# Substitutions in a minibinder for an AraC family regulator

The target is an AraC family transcriptional regulator, or possibly one domain of it, from an unclassified Faecalibacterium.

Target sequence: MNQISDLPNPLKILFQEYNQGQIESVGFRSFTLHAGESNSYRTLKSALIVPVSGRAIFSFEHEPFIAKRGLFLHGCPNKTLTISAMGEQDFRYINMYYENDRPLLFSHKLKNPEQTFSILEQILKLHPDADIRSQYQQEKLTEEFFAQIFADFQPEET

Starting binder: NKDRIKQQLEDLKELIRDQLEMIQSAMKKMKNLSEKQKKGFIKAKKAVEKLLEKVEDSDDDADEDDVEEYQKEFQEFLRELMALIQAAKKN

Structure prediction before any mutation:
Amino acid sequence: MNQISDLPNPLKILFQEYNQGQIESVGFRSFTLHAGESNSYRTLKSALIVPVSGRAIFSFEHEPFIAKRGLFLHGCPNKTLTISAMGEQDFRYINMYYENDRPLLFSHKLKNPEQTFSILEQILKLHPDADIRSQYQQEKLTEEFFAQIFADFQPEET
Amino acid sequence: NKDRIKQQLEDLKELIRDQLEMIQSAMKKMKNLSEKQKKGFIKAKKAVEKLLEKVEDSDDDADEDDVEEYQKEFQEFLRELMALIQAAKKN
Repeated sequence: MNQISDLPNPLKILFQEYNQGQIESVGFRSFTLHAGESNSYRTLKSALIVPVSGRAIFSFEHEPFIAKRGLFLHGCPNKTLTISAMGEQDFRYINMYYENDRPLLFSHKLKNPEQTFSILEQILKLHPDADIRSQYQQEKLTEEFFAQIFADFQPEET
Repeated sequence: NKDRIKQQLEDLKELIRDQLEMIQSAMKKMKNLSEKQKKGFIKAKKAVEKLLEKVEDSDDDADEDDVEEYQKEFQEFLRELMALIQAAKKN
């Protein structure tokens, strides 16, 4: 576990909110921050943040998190976020945004990183505003994405 | 429980080793660092090297309190590193 938090397991809290229908995606976006660059802004929405390549530090005011391939982060609204790309590679990541008033900040390992990336790339290729079939496909892929985020709470098959 | 602790320590060691590489890259890429700023980065690098050594030395004997302590030390290092990076970018 690379989770750094004083709260009870925040992924379990998020999973409970998801099961109660409290987490609905309002969009997916891909970003690139060039190697050695920093960006700073005020967050407006909660996000599941999935690094794809490169390395960065995400600092939500005074709470830093390492972002690299194989992890995901949860960010919350109303924080000053500073992102610093580290190392020699450009930092690429994909965010899913949603509305949520709870201030959850944490990072966690992805159980199946390659499958998670494949799902997210398919979502990013869809144009849900173009027709109802694309909208339905995005909803299905979004459910698959959440299954990857919450994989730790599924029974292990043997 | 012992296997979970060992995995947490391995994950933390990986993060520490990654950050040692990142400190070197940051120092190389940042222009016009003052001597005070250079000493700050060197001090941070030495602090996290000591943490890595501490984690490695306790690998078989660590308990959950040890893991929590190491994670808190790593979090403080990251706060210091971010402060150094942001100060250097204002040069």

All structures and outcomes here are computed, and none has been checked by experiment.

## p.Arg79Met

Q: Arg79, in the binder's third helix, hydrogen-bonds to the target's His62 backbone and lies against its Pro64. How does p.Arg79Met fare?

A: The calculation strongly disfavors it, and the starting design remains the running best. No reliable pose emerges. Methionine keeps the nonpolar stem but lacks the charged tip, which this site probably needs.

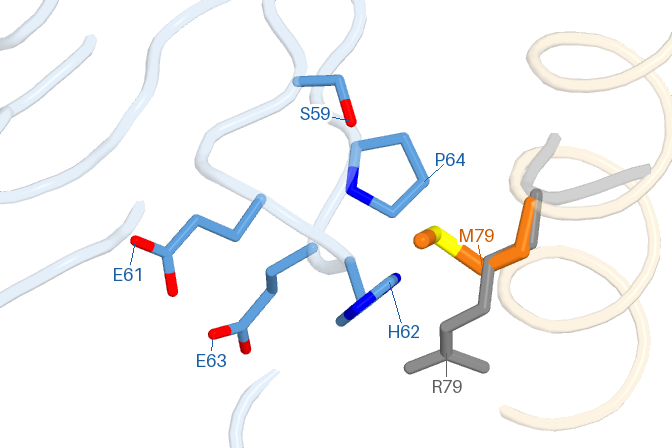
Binder p.Arg79Met laid onto the earlier pose near target His62, Glu63 and Pro64, with the old side chain gray, the new one orange and target residues blue. Throughout, dashed lines are the polar contacts of just the one model drawn; the text counts only contacts that most of the models share.

## p.Gln75Ile

Q: One turn away, binder Gln75 rests on target Pro64 and hydrogen-bonds to its backbone. What follows from p.Gln75Ile?

A: This variant comes out far behind in the prediction, with no trustworthy placement on the target. Isoleucine's side chain cannot hydrogen-bond, so an anchor is likely lost.

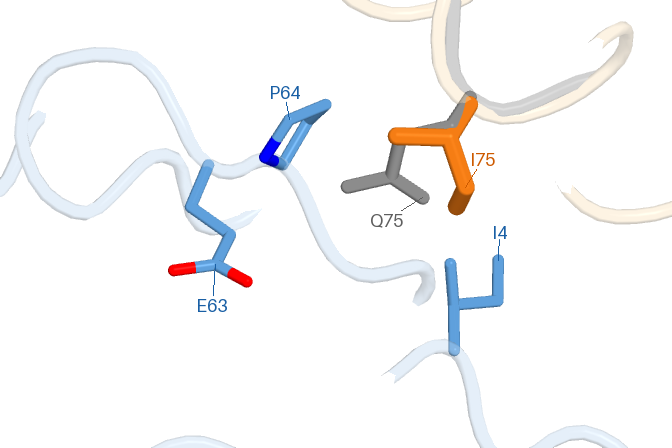
Binder p.Gln75Ile laid onto the earlier pose near target Ile4, Glu63 and Pro64.

## p.Met22Phe

Q: Met22, in the binder's first helix, nestles against target Arg55, Met86 and Gly87. What does p.Met22Phe do?

A: The modelled interface deteriorates. The ring keeps Met86 and Gly87 but misses Arg55, and packing loosens at binder Asp11 and Lys89. A flexible chain may fit here better than a rigid ring.

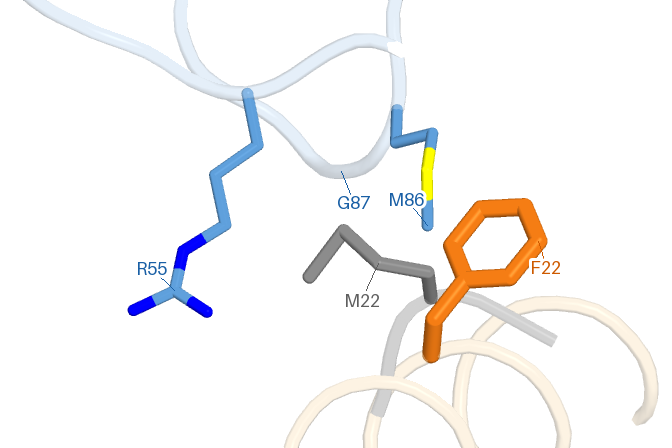
Binder p.Met22Phe with target Arg55, Met86 and Gly87.

## p.Gln71Asn

Q: Binder Gln71, in the third helix, hydrogen-bonds to the backbone of target Met1. Does p.Gln71Asn matter?

A: The prediction is essentially unchanged, so the running best stands. The shorter amide gives up that bond and leans on target Asn2, suggesting the bond is dispensable.

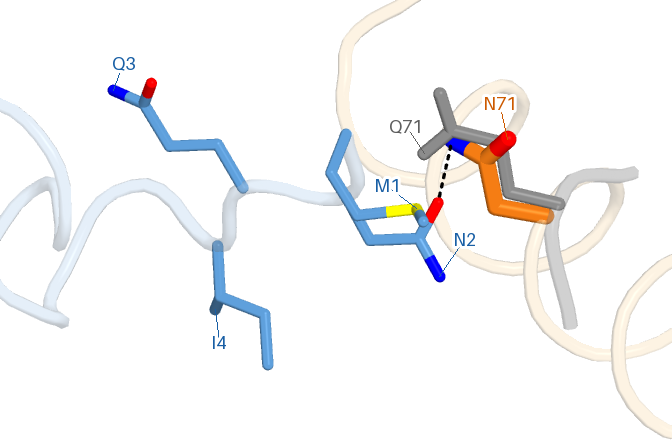
Binder p.Gln71Asn with target Met1 through Ile4.

## p.Gln8Arg

Q: Early in the first helix, binder Gln8 touches target Met1. How is p.Gln8Arg received?

A: It is disfavored by the calculation. Arginine finds no lasting partner, and binder Asp11 stops packing against target Lys109. The added positive charge may be unwelcome near that lysine.

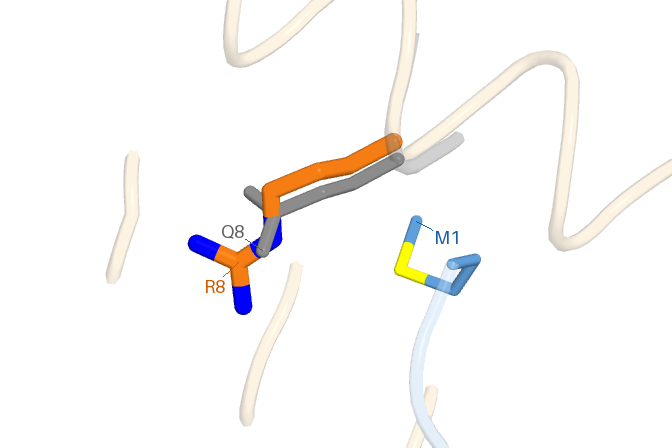
Binder p.Gln8Arg with target Met1.

## p.Lys89Glu

Q: Near the end of the third helix, binder Lys89 hydrogen-bonds to the target's Gly36 backbone and lies against its Ser38. What if p.Lys89Glu reverses the charge?

A: The variant falls behind in the prediction. Glutamate hydrogen-bonds to Ser38, and binder Arg79 gains a salt bridge to target Glu63, but the Gly36 bond disappears, as does binder Gln86's bond to target Ser84. This edge seems to prefer a positively charged hydrogen-bond donor.

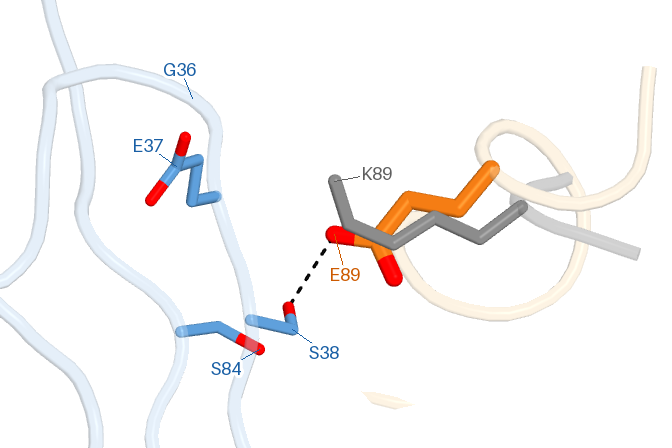
Binder p.Lys89Glu with target Gly36, Glu37, Ser38 and Ser84.

## p.Ser25Tyr

Q: Binder Ser25, in the first helix, only grazes target Gly87 and Glu88. What comes of p.Ser25Tyr?

A: The calculation rates it about level, and it is not kept. Tyrosine settles against both loop residues, and binder Arg79 pairs with target Glu63. Extra contact at this rim apparently adds little.

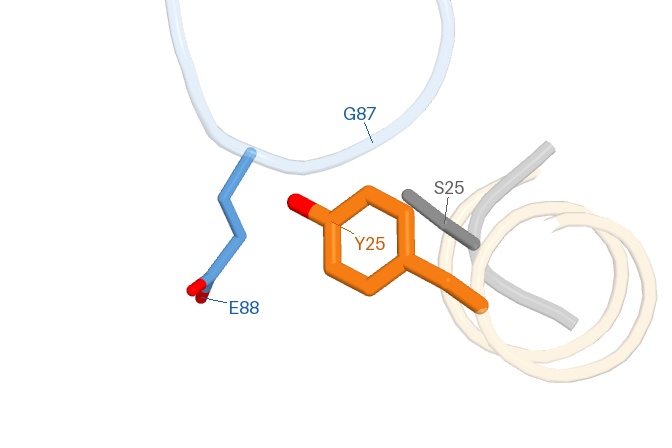
Binder p.Ser25Tyr with target Gly87 and Glu88.

## p.Gln86Asn

Q: Binder Gln86, in the third helix, hydrogen-bonds to Ser84 on a target strand. How does the shorter amide of p.Gln86Asn do?

A: The modelled interface deteriorates. Yet asparagine bonds to both Ser84 and Ser38 of the target, and binder Lys89 reaches the target's Glu37 backbone. The contacts do not explain the setback.

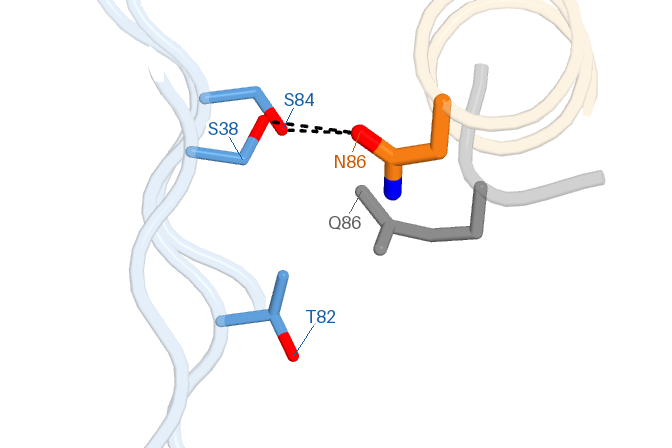
Binder p.Gln86Asn with target Ser38, Thr82 and Ser84.

## p.Leu15Met

Q: Binder Leu15, in the first helix, sits against target Ile66. Where does p.Leu15Met land?

A: It comes out behind in the prediction. Methionine keeps Ile66 and adds target Met1, but binder Asp11 loses its packing on target Lys109. Leucine's compact branched shape may seat this helix better.

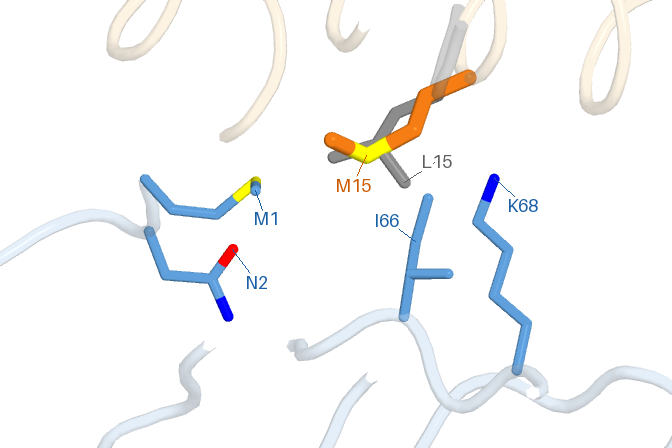
Binder p.Leu15Met with target Met1, Asn2, Ile66 and Lys68.

## p.Ala26Val

Q: Further along that helix, binder Ala26 just brushes target Met86. What is the effect of p.Ala26Val?

A: The calculation disfavors it. Valine makes no persistent target contact, and binder Leu81 parts from target Ile57. Valine's branching and weaker helix preference may disturb the local fit.

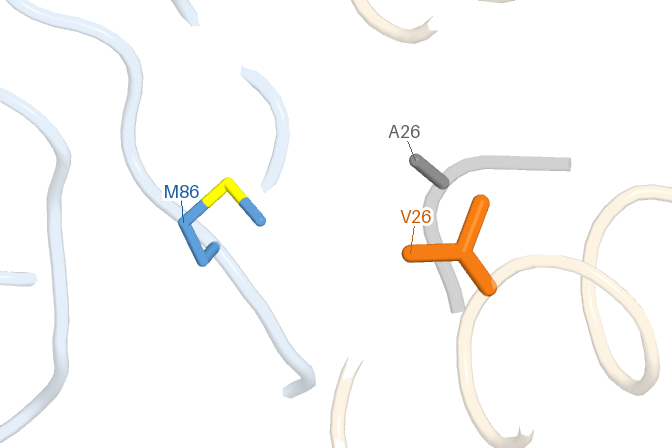
Binder p.Ala26Val with target Met86.

## p.Gln86His

Q: The running best still has Gln86 bonded to target Ser84. What happens with p.Gln86His?

A: This variant trails in the prediction. Histidine holds no stable target contact, and binder Leu81 loses target Ile57. Since asparagine also fell behind, glutamine's reach and flexibility may matter more than polarity alone.

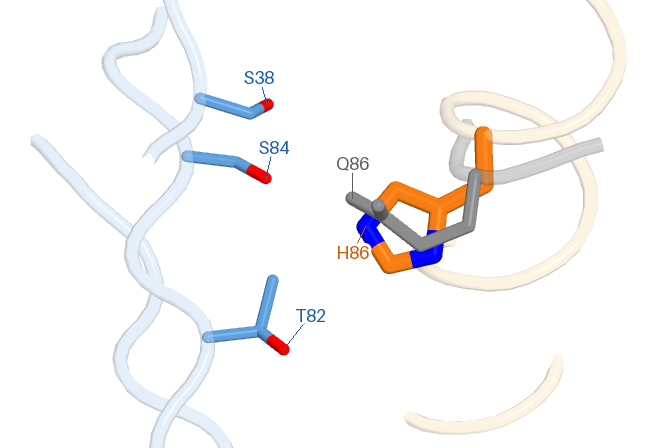
Binder p.Gln86His with target Ser38, Thr82 and Ser84.

## p.Ile85Ser

Q: Binder Ile85, in the third helix, presses on target Met86. How does the small, polar replacement p.Ile85Ser compare?

A: The modelled interface worsens. Serine still touches Met86, and binder Leu78 and Leu81 gain contacts, while Lys89 shifts its packing and Asp11 loosens. Serine probably buries too little of the target's nonpolar side chain.

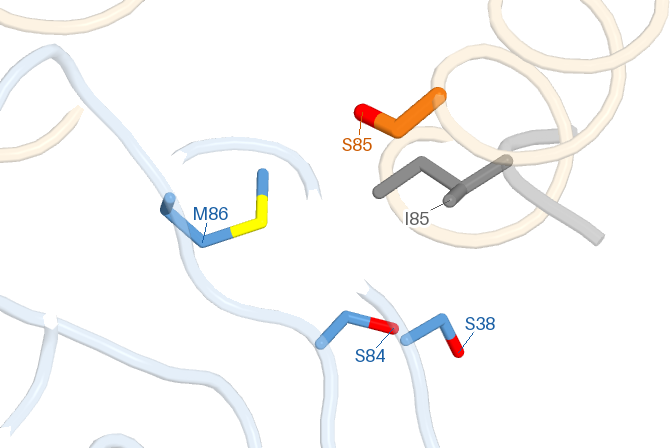
Binder p.Ile85Ser with target Ser38, Ser84 and Met86.

## p.Gln19Met

Q: Binder Gln19, in the first helix, lies against target Ile66. What does p.Gln19Met bring?

A: The calculation favors it, and it becomes the running best. Methionine itself hardly meets Ile66. Instead, binder Glu21 forms a salt bridge with target Arg55, Glu14 packs against target Lys68, and Met22 reaches target Ile57. Binder Leu81 loses Ile57, and Met82 loses target Thr82 and Ser84. The benefit may be indirect: removing an amide beside a hydrophobic patch could let the helix settle differently.

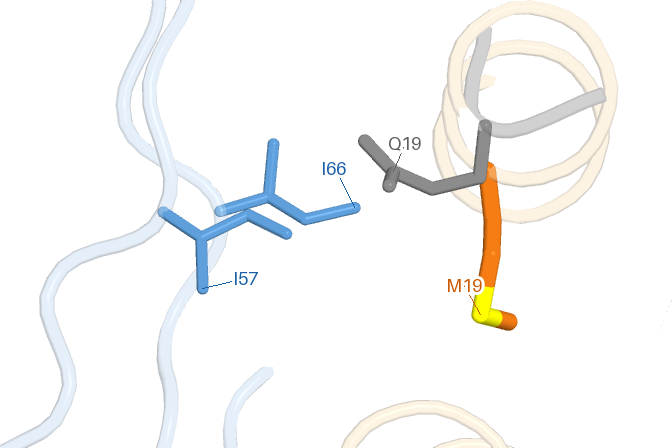
Binder p.Gln19Met with target Ile57 and Ile66.

## p.Met82Phe

Q: With Met19 in place, binder Met82 in the third helix packs only against target Ile57. What results from p.Met82Phe?

A: The modelled interface improves, and this variant takes over as the running best. The ring spans target Ile57, Ser59, Pro64 and Thr82, probably filling space that methionine left open. Binder Gln86 regains its bond to target Ser84 and Asp11 touches target Met1, though Arg79 releases the target's His62 backbone.

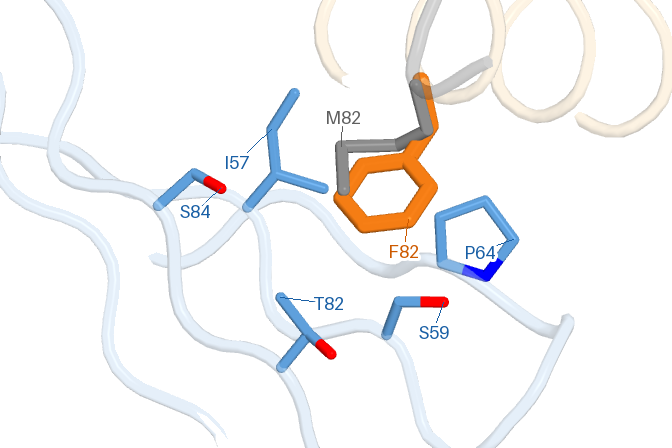
Binder p.Met82Phe with target Ile57, Ser59, Pro64, Thr82 and Ser84.

## p.Lys29His

Q: Late in the first helix, binder Lys29 now lies against target Glu88 and forms a salt bridge with it. Does p.Lys29His change things?

A: The prediction scarcely moves, and lysine stays. Histidine packs against Glu88 and hydrogen-bonds to it, while binder Asp11 loses target Met1. A polar partner seems sufficient here.

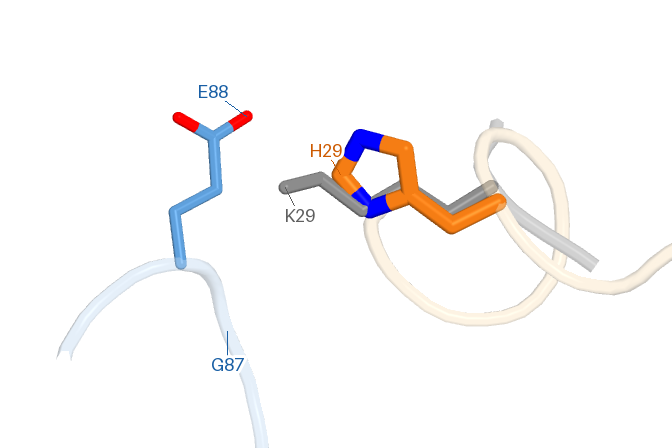
Binder p.Lys29His with target Gly87 and Glu88.

## p.Phe82Arg

Q: Binder Phe82 covers target Ile57, Ser59, Pro64 and Thr82. How does p.Phe82Arg turn out?

A: It is heavily disfavored by the calculation, which finds no dependable pose. Burying a charge on this largely nonpolar patch is likely costly, whereas methionine and phenylalanine both suit its chemistry.

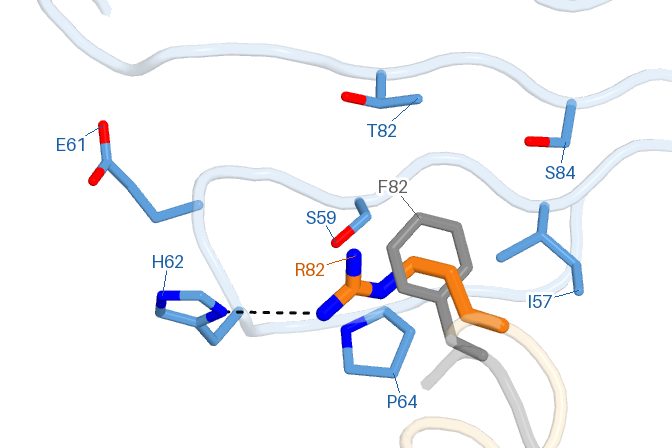
Binder p.Phe82Arg with target Ile57, Ser59, Pro64, Thr82 and neighboring residues.

## p.Leu12Ile

Q: Binder Leu12, in the first helix, makes only glancing contact with target Met1. What about p.Leu12Ile?

A: The outcome is roughly a tie in the prediction, so leucine is retained. Isoleucine packs against Met1, while binder Lys29 loses its salt bridge to target Glu88. Either isomer appears acceptable.

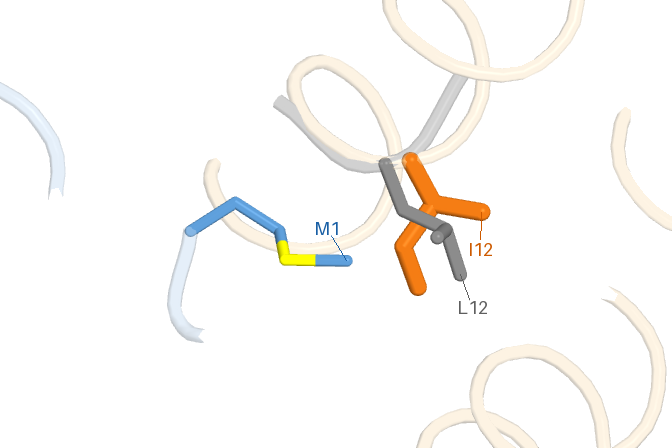
Binder p.Leu12Ile with target Met1.

## The resulting design and the target's preferences

The best design overall carries p.Gln19Met and p.Met82Phe. It comes out far ahead of the start in the prediction, with a confidently modelled interface.

Final binder: NKDRIKQQLEDLKELIRDMLEMIQSAMKKMKNLSEKQKKGFIKAKKAVEKLLEKVEDSDDDADEDDVEEYQKEFQEFLRELFALIQAAKKN

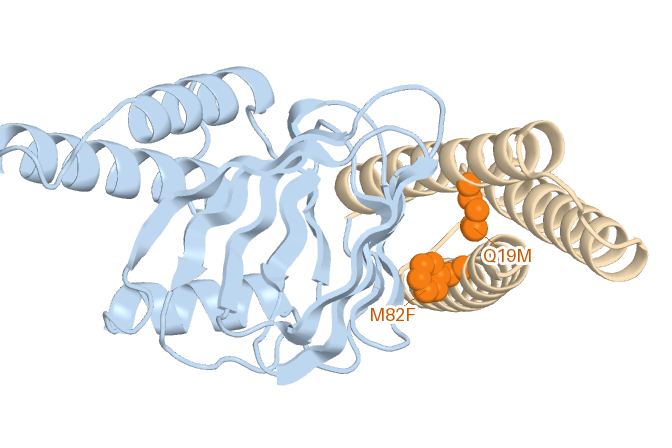
The final complex, with the target pale blue, the binder pale orange and the side chains that differ from the start as orange spheres.

The predictions favor a nonpolar center over the target's Ile57, Pro64, Ile66 and Met86. The binder supplies it through Leu15, Met22, Phe74, Leu78, Phe82 and Ile85, with Met19 alongside. Shape matters: an aromatic ring is preferred at binder position 82, flexible methionine at 22, and branched side chains at 15 and 85.

Around that center, the predictions favor keeping long polar side chains on the binder: Gln75 for the target's Pro64 backbone, Arg79 near its Glu63, Gln86 for its Ser84 and Lys89 near its Ser38. Binder Asp11, Glu14, Asp18 and Glu21 complement the target's Lys109, Lys68 and Arg55, although no variant tests them directly. Binder positions 12, 25, 29 and 71 tolerate the substitutions tried.

The calculations argue most strongly against nonpolar replacements at binder positions 75 and 79 and a positive charge at 82. They also disfavor arginine at 8, valine at 26, asparagine or histidine at 86, and glutamate at 89.